Nanobody substitutions against glutathione S-transferase GstB

The target is GstB from Hyphomicrobiales: MRRLWGRLNSVNVQKAVWALDEAGLPYERVEAGGAHGVVDDPAYRRLNPNGLVPTLEEDGFVLWESNAILRHIARRAGPLALPADPQGAARIDQWLDWQATSFTPAMRDAFWQLYRAPATERDHAAVQASLARTEPLAAILDAHLKGRDFVVGTSVSIADIALACAAHRWLHLPVERVGRPEMTRWLAGLAGRPAAARALGEPIG

The starting nanobody, numbered sequentially along the chain, is: QVQLQESGGGLVQAGGSLRLSCAASGNIRSLYIVGWYRQAPGKEREFVAAIPKFEEPAYADSVKGRFTISRDNAKNTVYLQMNSLKPEDTAVYYCASIGVVYWGQGTQVTVSS

Here is the predicted structure of the unmutated complex.
Amino acid sequence: MRRLWGRLNSVNVQKAVWALDEAGLPYERVEAGGAHGVVDDPAYRRLNPNGLVPTLEEDGFVLWESNAILRHIARRAGPLALPADPQGAARIDQWLDWQATSFTPAMRDAFWQLYRAPATERDHAAVQASLARTEPLAAILDAHLKGRDFVVGTSVSIADIALACAAHRWLHLPVERVGRPEMTRWLAGLAGRPAAARALGEPIG
Amino acid sequence: QVQLQESGGGLVQAGGSLRLSCAASGNIRSLYIVGWYRQAPGKEREFVAAIPKFEEPAYADSVKGRFTISRDNAKNTVYLQMNSLKPEDTAVYYCASIGVVYWGQGTQVTVSS
Repeated sequence: MRRLWGRLNSVNVQKAVWALDEAGLPYERVEAGGAHGVVDDPAYRRLNPNGLVPTLEEDGFVLWESNAILRHIARRAGPLALPADPQGAARIDQWLDWQATSFTPAMRDAFWQLYRAPATERDHAAVQASLARTEPLAAILDAHLKGRDFVVGTSVSIADIALACAAHRWLHLPVERVGRPEMTRWLAGLAGRPAAARALGEPIG
Repeated sequence: QVQLQESGGGLVQAGGSLRLSCAASGNIRSLYIVGWYRQAPGKEREFVAAIPKFEEPAYADSVKGRFTISRDNAKNTVYLQMNSLKPEDTAVYYCASIGVVYWGQGTQVTVSS
């Protein structure tokens, strides 16, 4: 039995939900984090000592870190299988690490201030600094996507999943941005997939 | 909830033009990206064009230069102007909100040779 802990409006839970659905792997999703609580309970902390979501349980195996969960899924044969060649697999790792260490962190303050902070306490300078950090990163992804339907290779991969969840957040912030037509085209193309539609169906927040 | 309603489809000769409309109602504040997709008989649904609320539109390569997506925020309506139509553009065209998954019912476009 496979269980995924996490509220669906978490960007990191969306990555895992999309990957499980895309791979056709059955699971039960259990609400956790945010208003649902649970993540501070001692039982949960024994599964995930960080008190964060997602956490994957799979027949007694427990795994946290959303990109680790994606890699775990991608080691199976099937639609998300890693490329057999080491350089293809390395390209996927490159984008996963870049998503986790650069792209999503850059937009974090803008997201927090615009969606989580009370409007009367909103720090507009923090928003602008976050947008300024994110713009050159968005340019990198947009330029890479010219002539490509997928981030790596000719079919959807976990690199697409991780980056699309982040790009979805970026493109839905209520701010003016430099236009990124290749990113918009790529995200729109992926969003039509049933697994993507289910994963991204919650408003960001 | 968001509701999307397509209109403007029909029969047109090759080289002709049509303008599709996608009228949005409900919680439209969440409509940041609206897109057009199409599905020909026996084929998978494919992306045509998308327009973010604050950014320039994006297009599939097969329609660039022929199709124009635009947005009238006062009317909560997204348009797809389709020029220089070809028989291979024949499909049911669907409007969708990207990220919050609502699809319209579809509108048939038939391009005769």

All structures and changes in binding described here are computed predictions, and none has been checked by measurement.

1. What does G99→N do in the binder's CDR3? Predicted binding stays about level. Glycine only grazes target H168, L200, G201 and E202, whereas asparagine rests against target H172. However, binder I98 loses its backbone hydrogen bond to that histidine, which may cancel the benefit. The starting design remains the parent sequence.

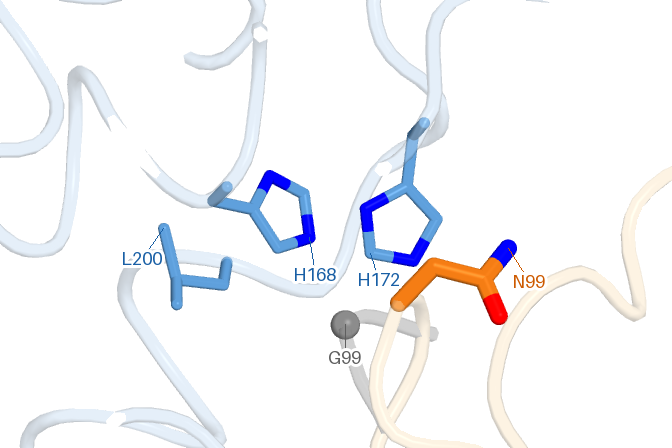
G99→N beside target H168, H172 and L200, with the old side chain gray, the new one orange and target residues blue. Dashes in these pictures mark polar contacts in a single prediction; the text follows the consensus of the predictions, so the two can differ.

2. How does E56→T in CDR2 fare? The calculation finds little difference. Glutamate lies against target P181, while the shorter threonine has no lasting contact with the target. That contact therefore seems to contribute little, and the parent sequence keeps E56.

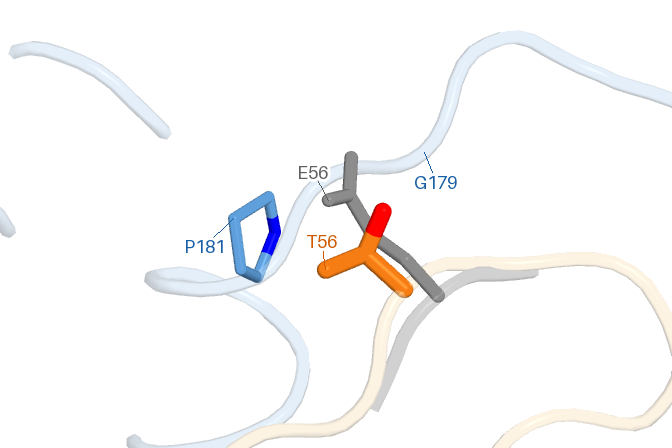
E56→T with target G179 and P181.

3. What follows from I33→G in CDR1? A large predicted loss. Isoleucine sits against L171 and H172 on a target helix, and with glycine the binder cannot be placed reliably. Removing the side chain probably takes away nonpolar support and loosens the loop. I33 stays.

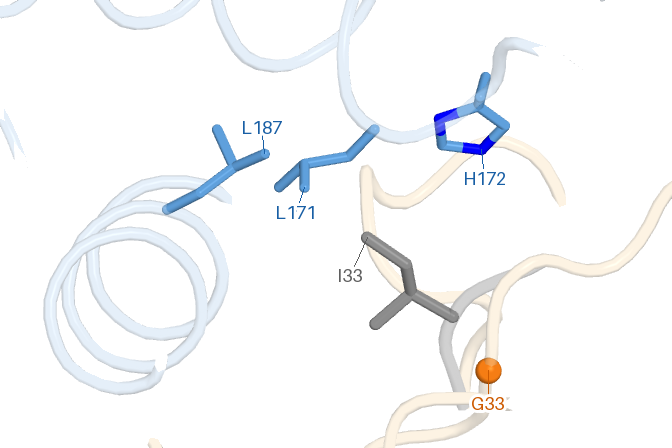
I33→G with target L171, H172 and L187.

4. What about G99→M in CDR3? This substitution is predicted to impair binding. It puts a long, nonpolar side chain where glycine only skirts target H168 and L200 through E202. No dependable pose emerges, so contacts cannot explain the loss. The parent sequence is unchanged.

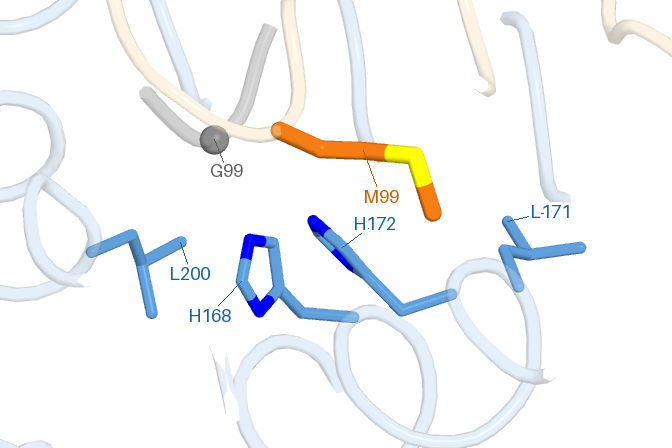
G99→M with target H168, L171, H172 and L200.

5. How does I33→Y in CDR1 compare? It is strongly disfavored by the calculation, and the binder's placement becomes uncertain. Tyrosine's broad ring and polar hydroxyl may fit poorly where isoleucine meets target L171 and H172. Since glycine also fares badly, a medium-sized nonpolar side chain seems to suit this spot, and I33 is retained.

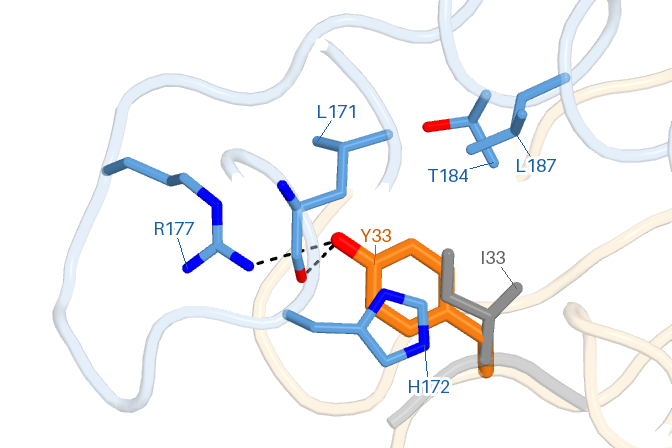
I33→Y with target L171, H172, R177, T184 and L187.

6. What happens with Y32→I, also in CDR1? This candidate is a much better predicted binder. Tyrosine touches target H172 and P174, and isoleucine keeps only H172. Elsewhere, binder F54 gains contact with target E176, and binder I98 with target L187. The smaller side chain may let neighboring loops settle more closely, though its own contacts do not explain the gain. This becomes the parent sequence.

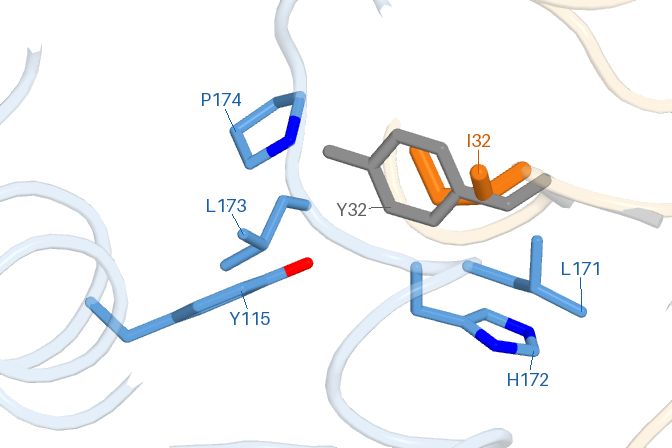
Y32→I with target L171, H172, L173 and P174.

7. What do P52→V, F54→Y and Y59→N do together in CDR2? They are predicted to impair binding severely. Valine keeps proline's contact with target T184, and position 59 stays marginal to target R185. Phenylalanine lies along the target loop at P174, V175 and E176, but tyrosine finds no stable contact, and binder I98 leaves target L187. Losing the loop contact is a plausible cause, although no substitution is tested alone. None is kept.

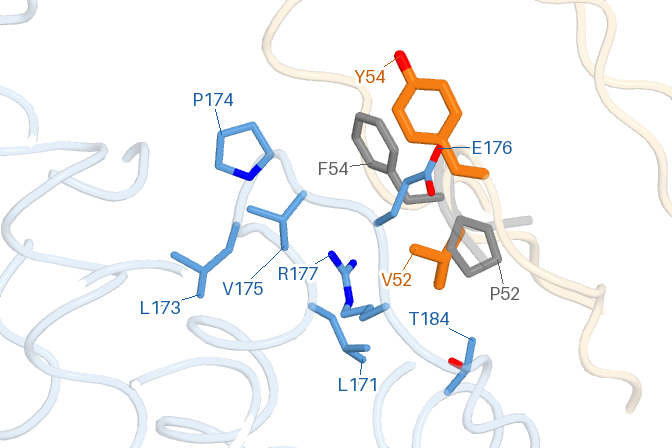
F54→Y and P52→V with target P174, V175, E176, R177 and T184.

8. What is the effect of V100→G in CDR3? A predicted gain. Valine contacts target A191, while glycine merely brushes target L200. Binder G99 now makes a backbone hydrogen bond to target H168, and framework residue Y37 reaches target G192, though binder I98 lets go of target L187. Glycine's small size and flexibility may allow CDR3 to seat better. G100 joins I32 in the parent sequence.

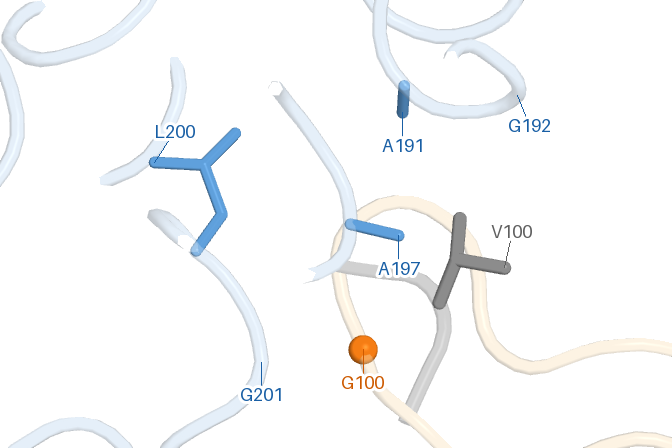
V100→G with target A191, G192, A197, L200 and G201.

9. How do A50→G, F54→L and A58→N in CDR2 fare as a set? The candidate is a far poorer predicted binder, with no trustworthy pose. In the parent sequence, A50 hardly reaches target T184, F54 covers target P174 through E176, and A58 meets target P181, T184 and R185. Losing the aromatic ring or placing an amide against the helix could be costly, but the effects cannot be separated. The set is dropped.

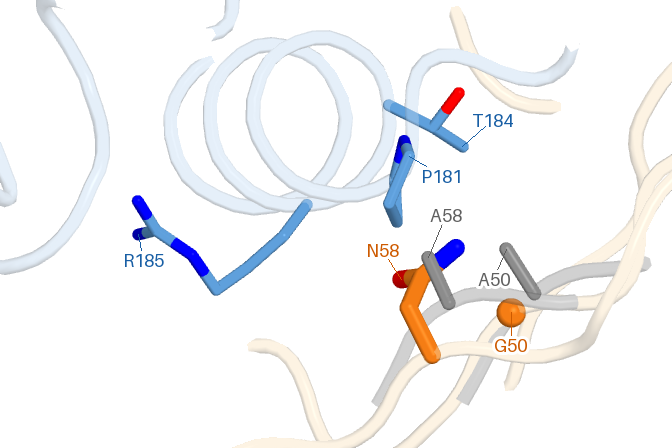
A58→N and A50→G with target P181, T184 and R185.

10. What does G99→N do now that I32 and G100 are present? Here it is predicted to impair binding. Asparagine touches target L200 and hydrogen-bonds to its backbone, replacing glycine's backbone bond to target H168. Binder I98 gains target L187 and binder V101 gains target A197. Against that, binder Y37 leaves target G192, binder F54 leaves target E176, and I98 loses its backbone bond to target H172. The losses apparently outweigh the gains, and G99 stays.

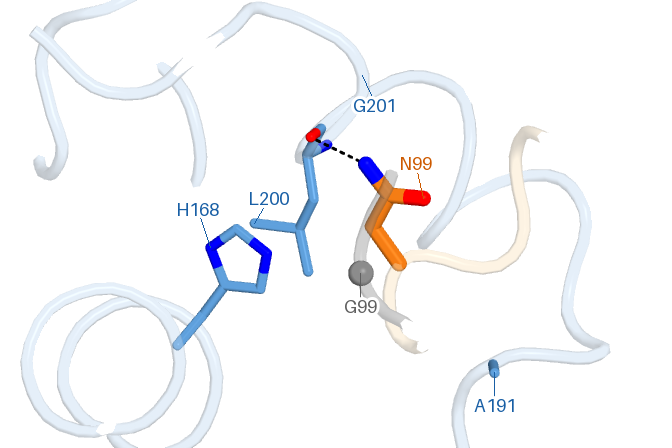
G99→N with target H168, A191, L200 and G201.

11. How does V101→N in CDR3 compare? The calculation rates it about equal to the parent sequence. Valine and asparagine both lie against target G201, and the amide adds no hydrogen bond to the target in this setting. The substitution is not carried forward.

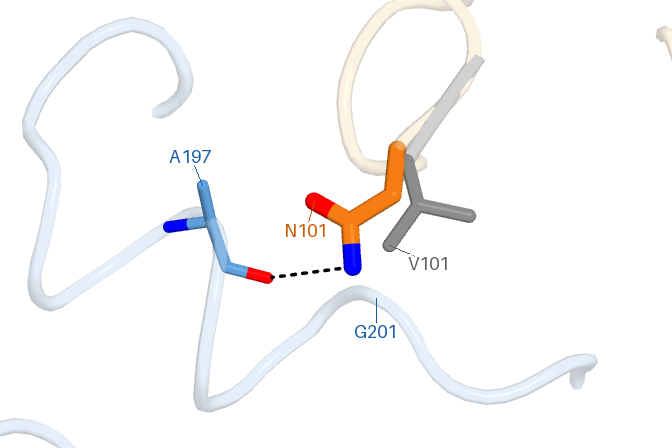
V101→N with target A197 and G201.

12. What happens when A58→V in CDR2 accompanies G99→N and V101→N in CDR3? The combination is predicted to improve binding. V58 keeps alanine's contacts with target P181, T184 and R185. N99 gives up glycine's bond to target H168, touches target H172 and I204, and hydrogen-bonds to the I204 backbone. N101 adds contact with target A197 and a backbone-to-backbone bond with target G201. Elsewhere, binder E55 hydrogen-bonds to target T184, and binder F47 shifts from target R185 to G189. Binder I98 gains target A191 but loses its bond to target H172, and binder I33 leaves target L171. Neither asparagine helps alone, so the substitutions may cooperate, and the share due to V58 is unknown. All three enter the parent sequence.

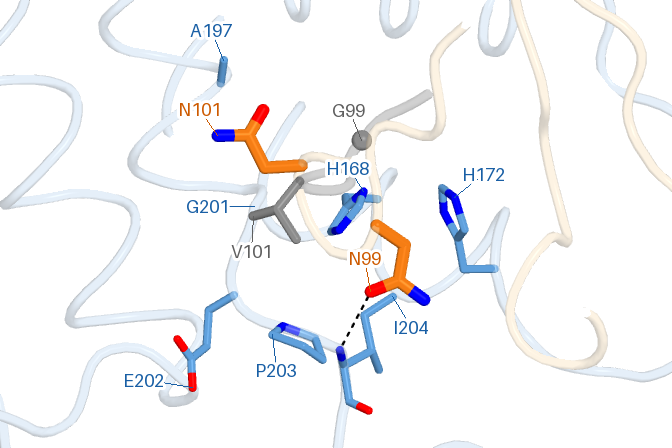
G99→N and V101→N with target H172, A197, G201 and I204, the old binder overlaid on the new pose.

13. What does the reversal N101→V do in CDR3? It brings a large predicted loss. Valine still touches target G201 but lacks the backbone bond to it and the contact with target A197. Binder I98 slides from target A191 and L200 to L187 and A188, and binder N99 from target H172 to H168. Asparagine thus matters once V58 and N99 are present, perhaps by favoring a loop shape that aligns the backbones. N101 is retained.

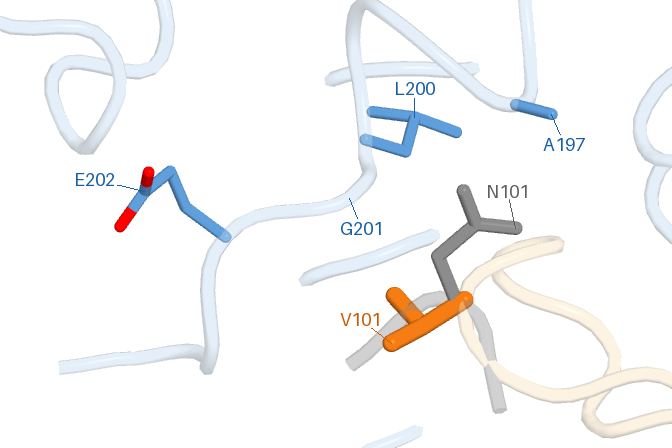
N101→V with target A197, L200, G201 and E202.

14. How does I33→F in CDR1 fare? It is disfavored by the calculation. The ring keeps isoleucine's contact with target H172 and also reaches target T184 and A188. Yet binder F54 loses target E176, binder I98 loses target L200, and binder E55 loses its hydrogen bond to the backbone of target R180. Extra bulk here may push the other loops out of place. I33 stays.

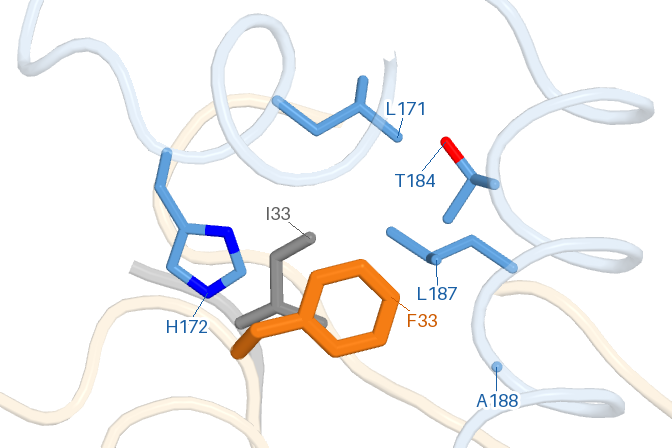
I33→F with target L171, H172, T184 and A188.

15. What comes of I33→G in CDR1 with G100→F and N101→L in CDR3? Predicted binding falls sharply, and no reliable pose is found. The substitutions remove the side chain resting on target H172 and replace both residues that pair with the backbone of target G201. I33→G is already damaging alone in an earlier parent sequence, so the roles of the others remain unclear. None is adopted.

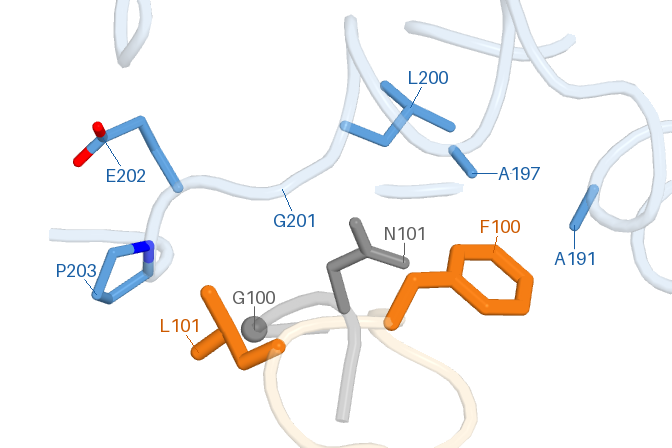
N101→L and G100→F with target A197, L200, G201 and P203.

16. What about N99→Y in CDR3? It makes a much poorer predicted binder. Asparagine's contacts with target H172 and I204, including the backbone bond, disappear. Tyrosine instead lies among target H168, L187, A191, A196 and L200, hydrogen-bonding to the L187 backbone. Binder I98 trades target A191 and L200 for A188, and binder Y37 leaves target G192. Despite its broad contact, the ring seems to displace I98 from its nonpolar site. N99 is kept.

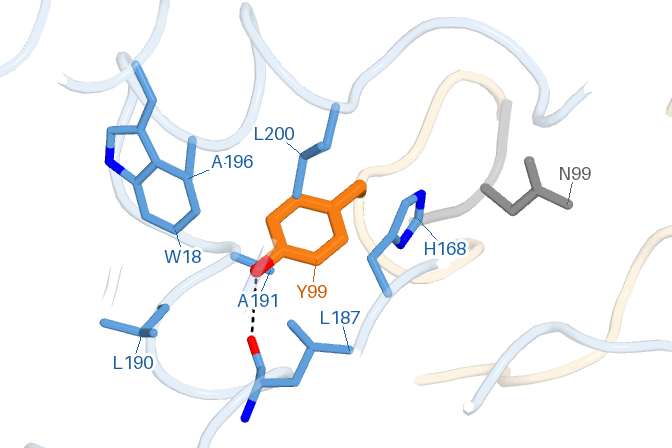
N99→Y with target H168, L187, A191, A196 and L200, the old binder overlaid on the new pose.

17. How do A50→G and V58→L in CDR2 fare with N99→D in CDR3? The calculation strongly disfavors them and gives no convincing pose. In the parent sequence, A50 only skims target A188, V58 fits against target P181, T184 and R185, and N99 bonds to the backbone of target I204. Leucine may crowd the helix, and aspartate swaps a hydrogen-bond donor for a negative charge, but no single cause is established. The parent sequence stands.

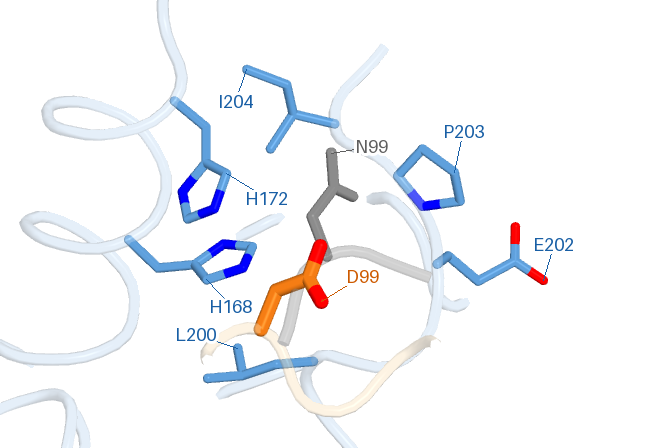
N99→D with target H168, H172, E202 and I204.

18. What does G100→F do alone in CDR3? A large predicted loss follows. Phenylalanine contacts target P203 but forfeits glycine's backbone-to-backbone bond with target G201. Binder E55 also loses its hydrogen bonds to target R180 and T184, and binder I98 leaves target A191. As with valine earlier, a side chain here seems to hinder the seating of CDR3. G100 stays.

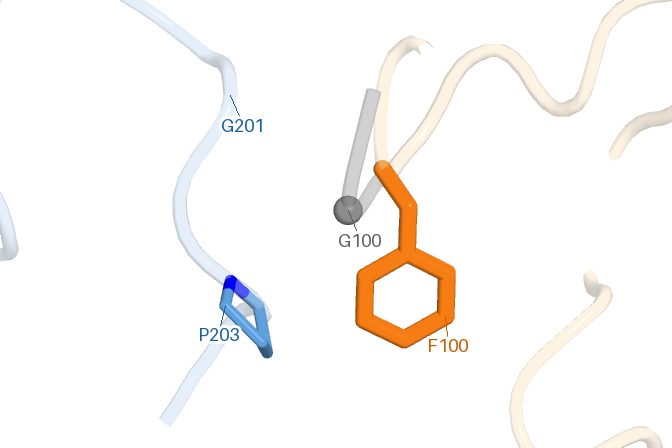
G100→F with target G201 and P203.

The best design overall is candidate 12, which carries Y32→I, A58→V, G99→N, V100→G and V101→N. It is a far better predicted binder than the starting nanobody, and its interface is modelled with confidence.

Its sequence is: QVQLQESGGGLVQAGGSLRLSCAASGNIRSLIIVGWYRQAPGKEREFVAAIPKFEEPVYADSVKGRFTISRDNAKNTVYLQMNSLKPEDTAVYYCASINGNYWGQGTQVTVSS

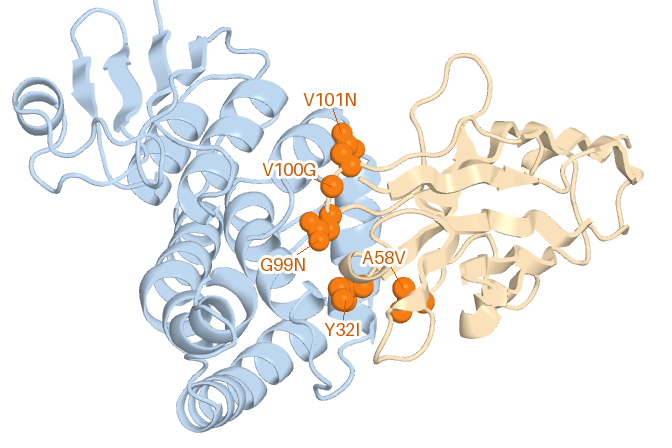
The final complex, with the target pale blue, the binder pale orange and side chains that differ from the start as orange spheres.

What does this target want from a binder? In CDR1, the predictions favor isoleucine at both 32 and 33, against target H172. In CDR3, they favor nonpolar I98 against target H168, A191 and L200, followed by small residues that engage the target's backbone: N99 bonds to I204, while G100 and N101 pair with G201. The asparagines are favored together, alongside V58, rather than singly.

In CDR2, the favored design lays aromatic F54 along target P174 through E176 and compact V58 against the helix at P181, T184 and R185. Acidic E55 forms a salt bridge with target R177 and hydrogen-bonds to R180 and T184. Framework residues Y37 and F47 cover target A188, with Y37 bonding to its backbone. Y37, F47, E55 and I98 are never varied, so their importance is inferred from contacts alone, while position 56 appears tolerant.

The predictions disfavor glycine or aromatic rings at binder position 33, methionine or tyrosine at 99, valine or phenylalanine at 100, and a return to valine at 101 once V58 and N99 are in place. Wider contact from one large side chain brings no predicted benefit when its neighbors lose their own hold on the target.